# Antibody recognition of a helical face on a Polaribacter toxin

The surface considered here is mostly one helix of the target, a toxin from Polaribacter (the sequence may be a single domain). Lys9, Glu11, Asp13 and Glu19 give this face its charge, while Ile8, Phe12, Val16 and Tyr18 give it greasy and aromatic patches. Leu6 lies on a neighboring strand, Phe34 and His38 on a second helix, and Phe94 near the far end of the chain. The binder is an antibody Fv; H: marks its heavy chain and L: its light chain, and unprefixed residues belong to the target. Numbering runs sequentially along each chain.

No binding was measured: the structures and the effects described here are all output of computer prediction.

Target sequence: MADYKLSIKAEFDLTVMYEFGISKFGLSQAQNYFISMHETFKVLSKNNDLGRDASEYINELKRFTYKSHTIFYLIRTEGILIIRVLSQRMDYEFNLTLD

Starting binder sequence: VH: QVQLVQSGAEVKKPGSSVKVSCKASGGTSEILNIGWVRQAPGQGLEWVGSVILILGTANYARKFQGRVTITADKSSNIAYMELTSLRFEDTAVYYCARHRAKLKDDDPNYYSSAMDVWGQGTTVTVSS VL: QSALTQPPSASGSPGQSVTISCTGTYNKKDGGDYISWYQQHAGKVPKLMIFEVSKRASGVPDRFSGSKSGNTASLTVSGLQAEDEADYYCSSVDLSEDEIVFGGGTKLTVL

Modelled complex:
């Protein structure tokens, strides 16, 4: 069954997203957004080609915009690996380049 | 105010398995990420893995991949770490810790990350 | 696992300053800002002292400070006191292995 996994930095992105959402919008709205993000990850894990090409940042990287965040992921044999979940105000080049 | 309380000490035989629990209490609606760190006698700290409680999605240190399973019960705010095929070198204290990440105050393109709340530790002894 | 190198021991007399190094492959995009420091007294659980390279955790005295220069992070304990005798660990993120790493630890002895 196709599923998703998170990179360590994606875990950090989600932690920040959740905590920021609580402080700005309250617990209920933060939880709803988080659940929606989780469902979006599951949709992407089953429909890997929904994302646009983002290979200018990392080879074979895909991107998918969900509301105020962009999900960056790689396609894997058993689903997807979520590399980052970045706010649309963040510098993608800086946050994604490998050096 | 946030506390992590772990299950009690375990004595296990080589080849068996152990499952350690970590229950979060106080301020628990804010706890999302639980990390697991072990320390063998007289040795340093070693990251084992982590779990996002509400998702149950875990990451593992490469050294433990295939022998460790980290899970979560999101309804009770309990994380579990199960280590299988135990060896004598798995004798250690196993800690859980809350893993926090936040945007840096002076640079919104960077995060900070740390384990700021630690459980009391669970001693696992592997002995014949 | 760890690419973070710490000296195995350090020592100082009461009132002196001691610096503990943590050397790794740091840059802006490779774990440089994830550096944290933990104190562990014998038989006790680890305690977060420094995060984000140089920020003190709540309740940590200002005689504990952190810095980074090039590939080396440093924890400095000034005005050394007997209770500072403990093991100290640095930690960061290994982005190439996608995991959290600790240094090997430094035993600080107060003479």
């Amino acid at each position: 069954m196709a599923d998703y996994k998170l990179s360590i930095k994606a875990e950090f992105d989600l932690t920040v997203m959740y905590e920021f959402g609580i402080s700005k919008f309250g617990l209920s709205q933060a939880q709803n957004y988080f659940i929606s993000m989780h469902e979006t990850f599951k949709v992407l894990s089953k429909n890997n080609d929904l994302g646009r090409d983002a290979s200018e940042y990392i080879n074979e990287l895909k991107r998918f915009t969900y509301k105020s965040h962009t999900i960056f992921y790689l396609i894997r044999t058993e689903g997807i690996l979520i590399i980052r979940v970045l706010s649309q105000r963040m510098d993608y080049e800086f946050n994604l380049t490998l050096d | 105010q946030v506390q992590l309380v772990q299950s009690g000490a375990e004595v296990k035989k080589p080849g068996s398995s152990v499952k350690v629990s970590c229950k979060a209490s106080g301020g628990t609606s804010e706890i999302l990420n639980i990390g697991w760190v072990r320390q063998a006698p007289g040795q340093g700290l070693e990251w084992v893995g982590s779990v996002i409680l509400i998702l149950g999605t875990a990451n593992y240190a490469r050294k433990f991949q295939g022998r460790v399973t980290i899970t979560a019960d999101k309804s009770s705010n309990i994380a579990y770490m199960e280590l299988t095929s135990l060896r004598f070198e798995d004798t250690a204290v196993y800690y859980c810790a809350r893993h926090r990440a936040k945007l840096k105050d002076d640079d919104p393109n960077y995060y900070s990350s740390a384990m700021d709340v630690w459980g009391q530790g669970t001693t696992v002894t592997v002995s014949s | 696992q760890s690419a973070l190198t710490q000296p195995p021991s350090a020592s100082g007399s009461p009132g002196q300053s001691v610096t503990i190094s943590c050397t790794g492959t740091y840059n802006k995009k490779d774990g440089g800002d994830y550096i944290s420091w933990y104190q562990q007294h014998a038989g006790k659980v680890p305690k977060l002292m420094i995060f984000e390279v140089s920020k003190r955790a709540s309740g940590v005295p200002d005689r504990f400070s952190g810095s980074k220069s090039g590939n080396t992070a440093s924890l400095t304990v000034s005005g050394l006191q007997a209770e500072d005798e403990a093991d100290y660990y640095c930690s960061s993120v290994d982005l190439s292995e996608d995991e959290i790493v600790f240094g090997g630890g430094t035993k600080l002895t107060v003479l």

In the starting model, H:Asn33, H:Ser50 and H:Asn59 hydrogen-bond to Glu11, H:Arg100 forms a salt bridge with Glu19, and H:Leu32 and H:Leu55 lie against Phe34.

1. Step 1 combined H:Leu32→Trp (CDR-H1), H:Lys102→Phe (CDR-H3), L:Lys28→Leu (CDR-L1) and L:Glu99→Phe (CDR-L3). The set is predicted to destabilize the complex, so the starting design remained the running best. H:Leu32 had touched Thr15, Tyr18 and Phe34; the tryptophan kept none of them, perhaps because it was too bulky for the leucine's place. H:Phe102 and L:Leu28 made no steady contact, and L:Phe99 only grazed Ile8, as the glutamate had. Contacts with Phe94 from H:Tyr110 and L:Lys29 also disappeared.

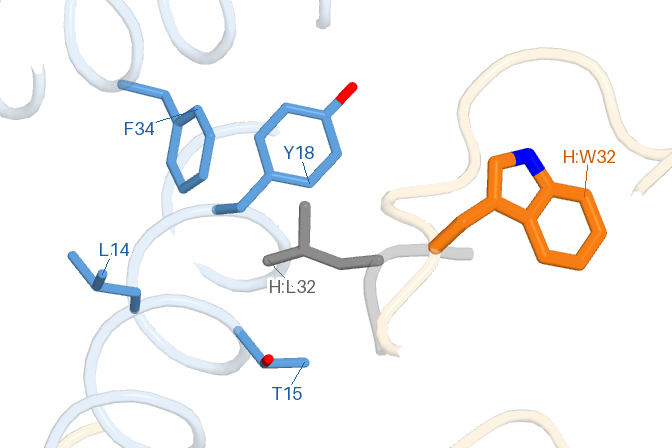
H:Leu32→Trp near Leu14, Thr15, Tyr18 and Phe34, with the old side chain in gray, the new one in orange and target residues in blue. In every panel, a dashed line is a polar contact in that particular model; the text counts only contacts that most of the models share.

2. Step 2 brought H:Ser29→Phe (CDR-H1), H:Thr57→Leu (CDR-H2), and H:His99→Leu and H:Tyr111→Arg (both CDR-H3). Predicted affinity decreased, and the running best stood. H:Leu57 kept Leu6 and added Tyr4, but H:Leu99 lost Phe12 and H:Phe29 found no steady partner. H:Tyr111 had covered Phe12, Asp13 and Val16; the arginine formed a salt bridge with Asp13 and reached Met90. It also came close to Arg84, whose like charge may have offset part of that gain.

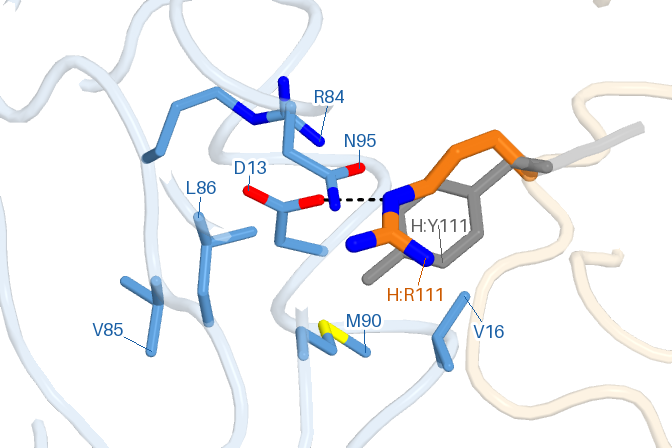
H:Tyr111→Arg among Asp13, Val16, Arg84, Val85, Leu86, Met90 and Asn95.

3. Step 3 tested H:Ser50→Leu (CDR-H2) with H:Asn109→Arg and H:Ser113→Arg (CDR-H3). Together they are predicted to be severely damaging, and none was kept. H:Leu50 lost the hydrogen bond to Glu11, as expected of a side chain with no polar group. H:Arg109 lost both Phe94 and the hydrogen bond to the backbone of Asp91. H:Arg113 exchanged contact with Phe12 for a salt bridge with Glu11, while H:His99 and H:Leu103 came away from the helix.

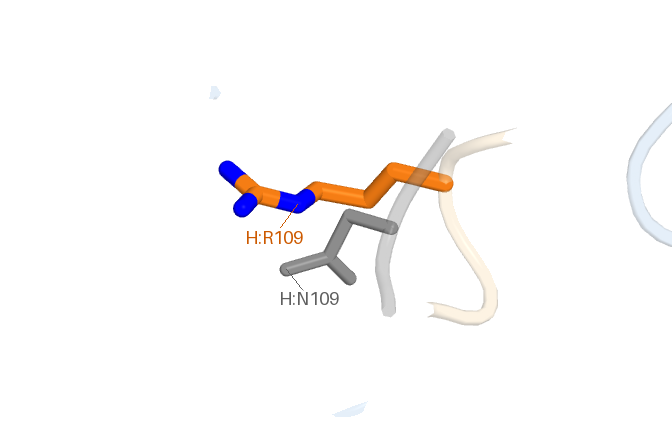
H:Asn109→Arg, with the old binder laid onto the new pose and no target residue close enough to be drawn.

4. Step 4 joined H:Glu30→Ser (CDR-H1), H:Leu55→Ile (CDR-H2) and H:Ser113→Val (CDR-H3). This combination is predicted to stabilize the complex, and all three mutations passed into the new running best. H:Ile55 held the same partners as leucine, Phe34 and His38, and H:Val113 stayed against Phe12. H:Glu30 had sat near Glu19, so removing a like charge may have helped. H:Asn33 gained a hydrogen bond to Thr15, and H:Ile52 reached Phe34. The three contributions cannot be separated.

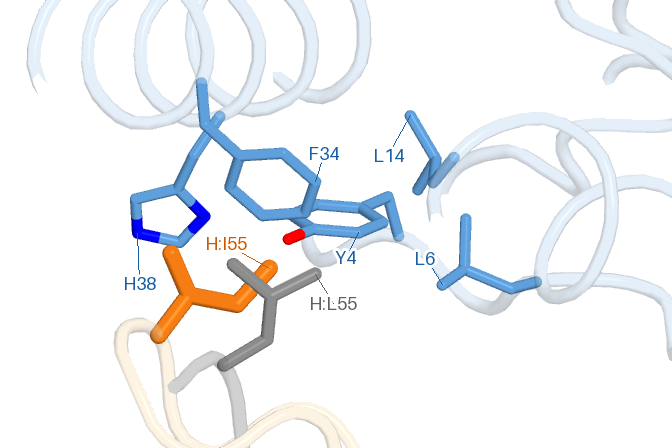
H:Leu55→Ile near Tyr4, Leu6, Leu14, Phe34 and His38.

5. Step 5 made H:Ser29→Asn (CDR-H1), H:Ser50→Gly and H:Asn59→Lys (CDR-H2), and H:Tyr110→Ala (CDR-H3). Predicted affinity fell sharply, and the running best was unchanged. H:Asn29 gained a hydrogen bond from its backbone to Tyr18. Against that, H:Gly50 has no side chain to bond with Glu11, a likely part of the loss. H:Lys59 kept its bond to the backbone of Leu6 but not the one to Glu11, H:Ala110 left Phe94, and H:Asn33 lost both Glu11 and Thr15.

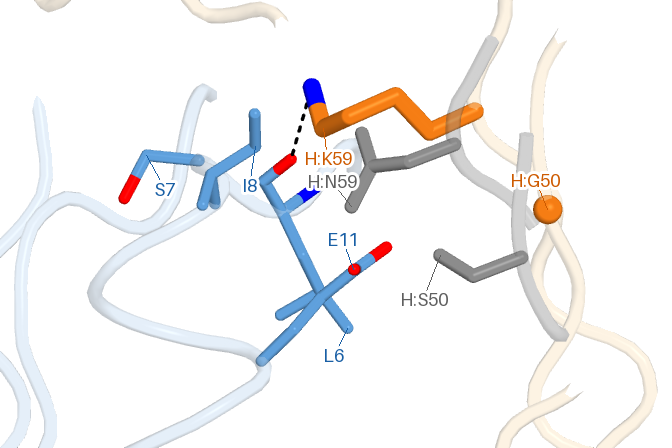
H:Asn59→Lys and H:Ser50→Gly beside Leu6, Ser7, Ile8 and Glu11.

6. Step 6 introduced H:Ser29→Ala (CDR-H1), H:Ser50→Phe and H:Thr57→Ser (CDR-H2), and L:Tyr34→Phe (CDR-L1). The group is predicted to destabilize the complex strongly, leaving the running best in place. L:Phe34 kept the tyrosine's contacts with Lys9 and Phe12. H:Phe50 covered Ile8, Glu11 and Phe12, yet it cannot hydrogen-bond to Glu11 through its side chain, which may have cost more than the added contact returned. H:Ser57 lost Tyr4, including a hydrogen bond.

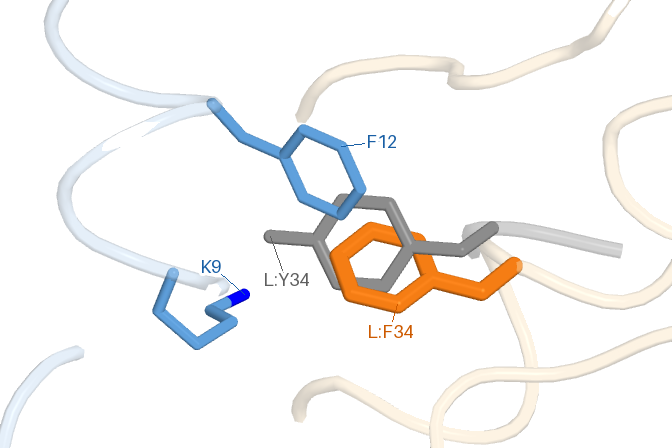
L:Tyr34→Phe beside Lys9 and Phe12.

7. Step 7 paired H:Ser30→Pro (CDR-H1) and H:Ile55→Trp (CDR-H2) with H:Val113→Ile (CDR-H3) and L:Asp30→Thr (CDR-L1). It is predicted to be damaging, so the running best held. H:Trp55 kept Phe34 and His38 and extended to Leu14 and Phe41; H:Pro30 reached Leu27, and H:Ile113 stayed on Phe12. Those gains did not carry the set. L:Asp30 had formed a salt bridge with Lys9, which uncharged threonine cannot replace, a plausible contributor to the loss.

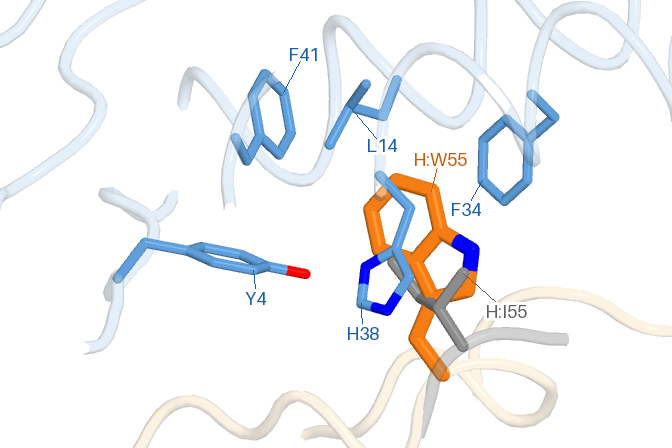
H:Ile55→Trp among Tyr4, Leu14, Phe34, His38 and Phe41.

8. Step 8 changed H:Leu32→Ile (CDR-H1) and three CDR-H3 residues, H:Ala101→Met, H:Leu103→Ser and H:Val113→Leu. A large drop in predicted affinity followed, and nothing was carried forward. H:Ile32 lost Thr15, Tyr18 and Phe34. H:Met101 moved from Thr15 and Val16 to Glu19, where H:Arg100 no longer formed its salt bridge. H:Ser103 lost Val16 and Phe20, probably being too short and polar to stand in for leucine there. H:Leu113 still met Phe12.

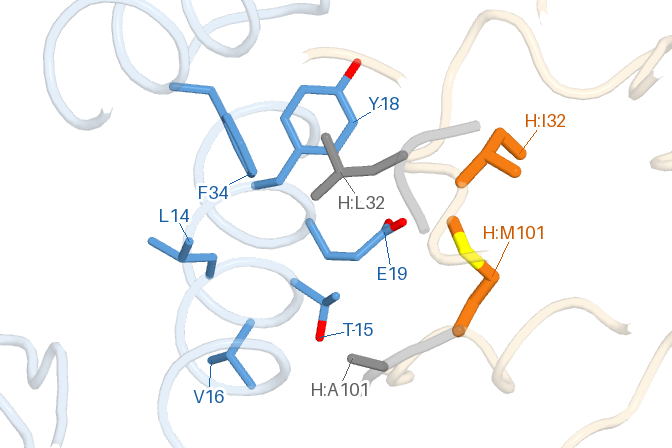
H:Leu32→Ile and H:Ala101→Met near Leu14, Thr15, Val16, Tyr18, Glu19 and Phe34.

9. Step 9 consisted of H:Ile55→His (CDR-H2), H:Pro108→Thr and H:Val113→Tyr (CDR-H3), and L:Asp98→Tyr (CDR-L3). The combination is predicted to be severely damaging, and the running best remained. The model gave no dependable placement for this variant, so its new contacts cannot be read. Before the change, H:Ile55 lay on Phe34 and His38, H:Val113 on Phe12, and L:Asp98 on Ser7 and Ile8, with a hydrogen bond to the backbone of Ile8. H:Pro108 was only marginal. Which loss mattered most is unknown.

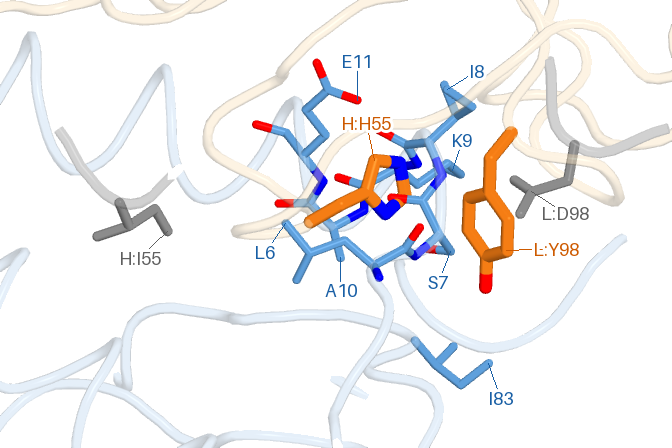
H:Ile55→His and L:Asp98→Tyr, laid onto the earlier design's pose, with Leu6, Ser7, Ile8, Lys9, Ala10, Glu11 and Ile83.

10. Step 10 took H:Ser50→Ala (CDR-H2), H:Leu103→Trp and H:Asn109→Asp (CDR-H3), and L:Leu95→Phe (CDR-L3). The four are predicted to destabilize the complex, and the running best was retained. H:Trp103 kept Val16 and Phe20, and L:Phe95 kept Lys9 while adding Ile8. H:Asp109 lost hydrogen bonds to Asn95 and to the backbone of Asp91, touching Met90 instead. H:Ala50 lacks the serine hydroxyl, which may explain its lost bond to Glu11; H:Asn33 left Glu11 as well.

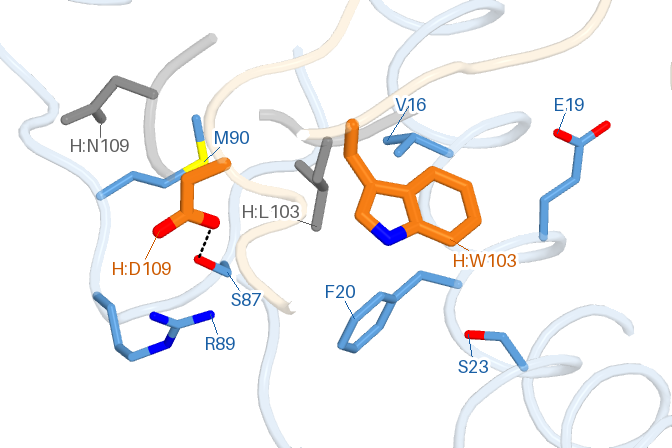
H:Asn109→Asp and H:Leu103→Trp among Val16, Glu19, Phe20, Ser23, Ser87, Arg89 and Met90.

11. Step 11 united H:Leu32→Ala (CDR-H1) and H:Tyr110→Pro (CDR-H3) with L:Asp98→Ser and L:Ile100→Asp (CDR-L3). Predicted affinity decreased greatly, and the running best was kept. The smaller H:Ala32 still met Thr15 and Tyr18 but not Phe34, and H:Pro110 lost Phe94. L:Ser98 preserved the hydrogen bond to the backbone of Ile8 without the wider contact. L:Asp100 nearly let go of Phe12, perhaps because a charged group suits that aromatic ring poorly.

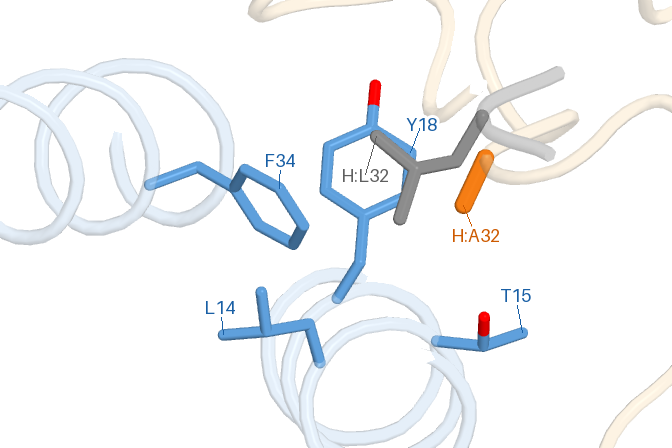
H:Leu32→Ala near Leu14, Thr15, Tyr18 and Phe34.

12. Step 12 applied H:Asn33→Gly (CDR-H1) with H:Leu103→Ala and H:Tyr110→Leu (CDR-H3). It is predicted to be severely damaging, and the running best stayed put. No trustworthy placement emerged, so only the earlier contacts can be described. H:Asn33 had hydrogen-bonded to Glu11 and Thr15, H:Leu103 had covered Val16 and Phe20, and H:Tyr110 had met Phe94. Glycine has no side chain to renew the asparagine's bonds, a likely though unisolated cost.

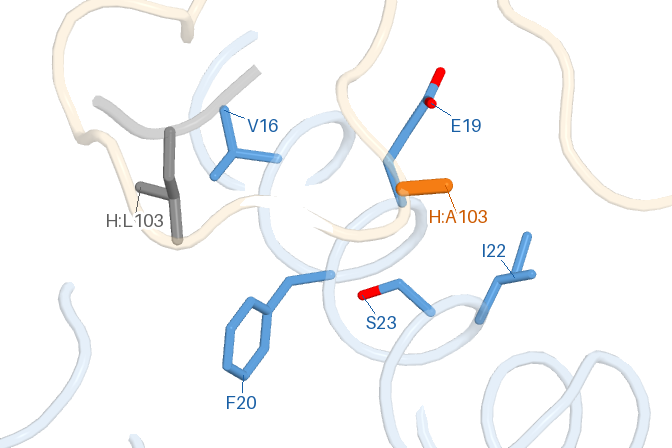
H:Leu103→Ala, laid onto the earlier design's pose, near Val16, Glu19, Phe20, Ile22 and Ser23.

13. Step 13 set H:Ser29→Pro (CDR-H1) and H:Ser50→Leu (CDR-H2) beside H:Leu103→Gln (CDR-H3) and L:Ile100→Thr (CDR-L3). The result is predicted to be damaging, and no mutation was adopted. H:Leu50 now touched Glu11, but its nonpolar side chain could not restore the hydrogen bond, which may have contributed. H:Gln103 kept Val16 and lost Phe20, L:Thr100 only skimmed Phe12, and H:Pro29 made no steady contact. H:Asn33 also lost Glu11.

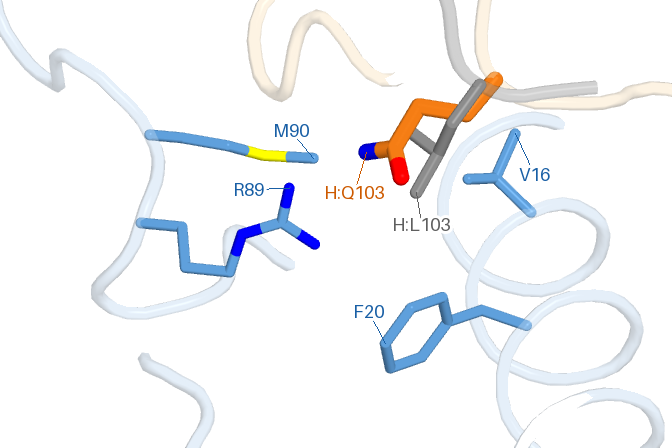
H:Leu103→Gln near Val16, Phe20, Arg89 and Met90.

14. Step 14 altered H:Ala101→Trp (CDR-H3), L:Asn27→Arg and L:Lys29→Leu (both CDR-L1). These mutations are predicted to destabilize the complex, so the running best did not change. H:Trp101 kept Thr15 and Val16 and added Glu19, but H:Leu103 lost Val16 and Phe20, possibly crowded out by the large ring system. L:Leu29 gave up Phe94, and L:Arg27 lost a marginal contact with Asp99.

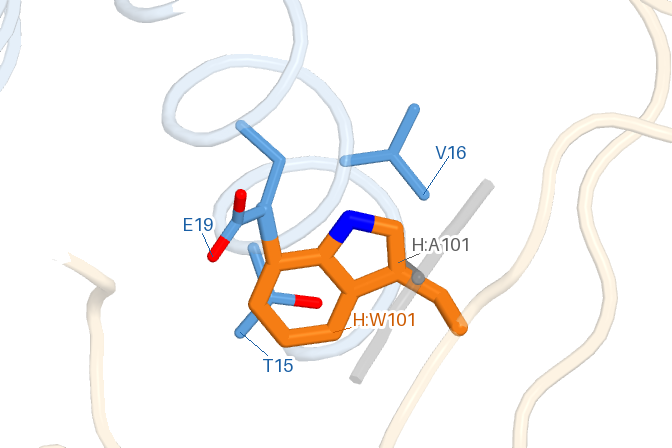
H:Ala101→Trp near Thr15, Val16 and Glu19.

15. Step 15 carried H:Ile54→Leu (CDR-H2), H:Arg100→Lys (CDR-H3), and L:Gly31→Tyr and L:Ile35→Leu (CDR-L1). Predicted affinity increased, and all four mutations entered the new running best. H:Ile54 had touched only Phe34; leucine also met Tyr18, Gln31 and Ile35, and this broader nonpolar contact may underlie part of the gain. H:Lys100 preserved the salt bridge with Glu19. Neither light-chain residue touched the target before or after. H:Leu103 lost Val16 and H:Asn109 lost Asp91, so the improvement was not a gain at every point.

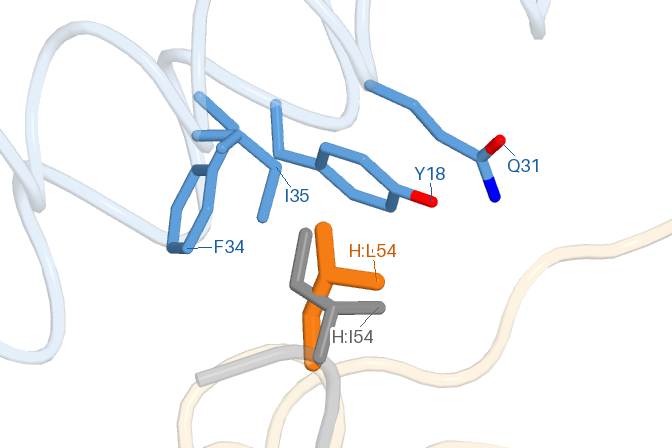
H:Ile54→Leu among Tyr18, Gln31, Phe34 and Ile35.

16. Step 16 presented H:Thr57→Ala (CDR-H2), H:Val113→Leu (CDR-H3) and L:Glu99→Tyr (CDR-L3). The trio is predicted to be damaging, and the running best survived. H:Leu113 kept Phe12 and added Thr15, while L:Tyr99 merely grazed Ile8, as glutamate had. H:Ala57 retained only a faint touch on Leu6; without a hydroxyl, it could not keep threonine's hydrogen bond to Tyr4, a probable part of the cost. The salt bridge between L:Asp30 and Lys9 was lost too.

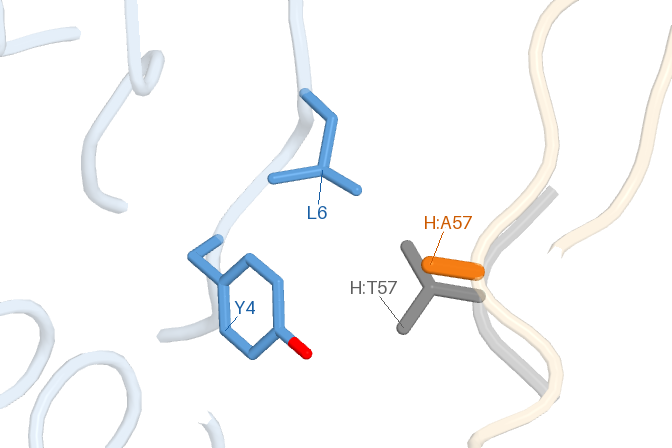
H:Thr57→Ala near Tyr4 and Leu6.

17. Step 17 put together H:Leu32→Glu (CDR-H1), H:Thr57→Asp (CDR-H2), H:Asn109→Leu (CDR-H3) and L:Tyr34→His (CDR-L1). Predicted affinity dropped heavily, and the running best was left as it was. The variant had no reliable placement. Previously, H:Leu32 lay on Tyr18 and Phe34, H:Thr57 on Tyr4 and Leu6, H:Asn109 on Met90, and L:Tyr34 on Phe12. A charged glutamate is probably a poor substitute for leucine beside Phe34, but no single mutation can be blamed.

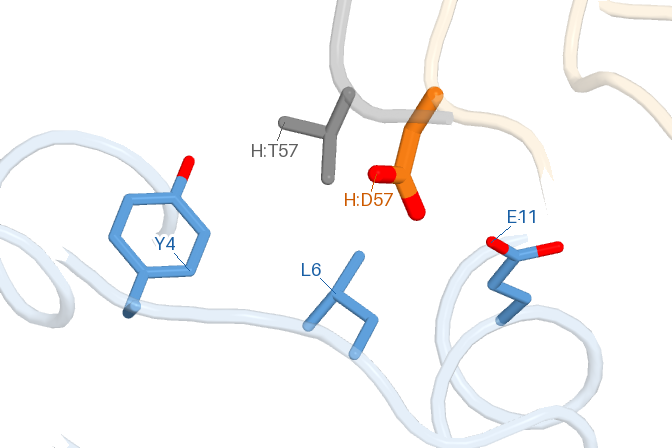
H:Thr57→Asp near Tyr4, Leu6 and Glu11.

The best design overall was therefore the one reached at step 15, predicted to bind far more strongly than the start. It carries the mutations of steps 4 and 15.

Final binder sequence: VH: QVQLVQSGAEVKKPGSSVKVSCKASGGTSSILNIGWVRQAPGQGLEWVGSVILLIGTANYARKFQGRVTITADKSSNIAYMELTSLRFEDTAVYYCARHKAKLKDDDPNYYSVAMDVWGQGTTVTVSS VL: QSALTQPPSASGSPGQSVTISCTGTYNKKDYGDYLSWYQQHAGKVPKLMIFEVSKRASGVPDRFSGSKSGNTASLTVSGLQAEDEADYYCSSVDLSEDEIVFGGGTKLTVL

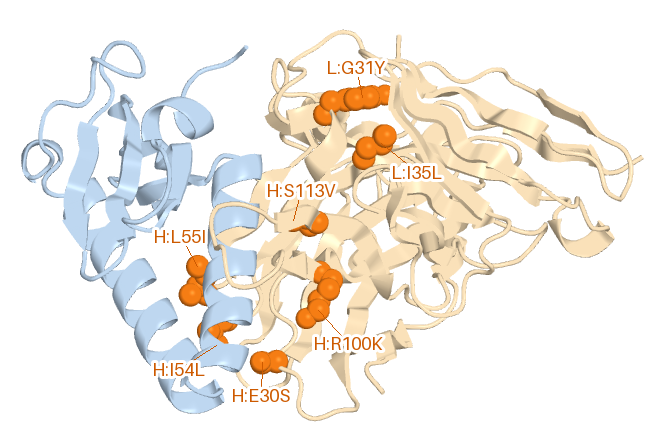
The whole final complex, with the target in pale blue, the binder in pale orange and the side chains that differ from the start as orange spheres.

What this target wants, as far as the predictions show, is a polar center with a nonpolar rim. At the center, they favor small polar side chains facing Glu11: H:Ser50, H:Asn33 and H:Asn59. Glycine, alanine, leucine and phenylalanine at H:50 all lost the hydrogen bond and all appeared in weaker designs, though always with other mutations.

Around Phe34, the predictions favor mid-sized aliphatic residues: leucine at H:32 and H:54, and isoleucine at H:55. At H:32, tryptophan, isoleucine, alanine and glutamate all came in losing sets. Extra contact alone is not a guide, since tryptophan at H:55 gained neighbors in a weaker design. Threonine suits H:57, beside Tyr4 and Leu6; leucine, serine, alanine and aspartate there all accompanied losses.

Charge should be matched to the target: a basic residue at H:100 for Glu19, where lysine served as well as arginine in keeping the salt bridge, and aspartate at L:30 for Lys9. Near Phe12, the favored partners are H:Tyr111, H:Val113, L:Tyr34 and L:Ile100; arginine at H:113 and aspartate at L:100 are best avoided. L:Asp98 is worth keeping for its bond to the backbone of Ile8. Because the mutations were tested in groups, these are preferences to examine one at a time, not settled rules.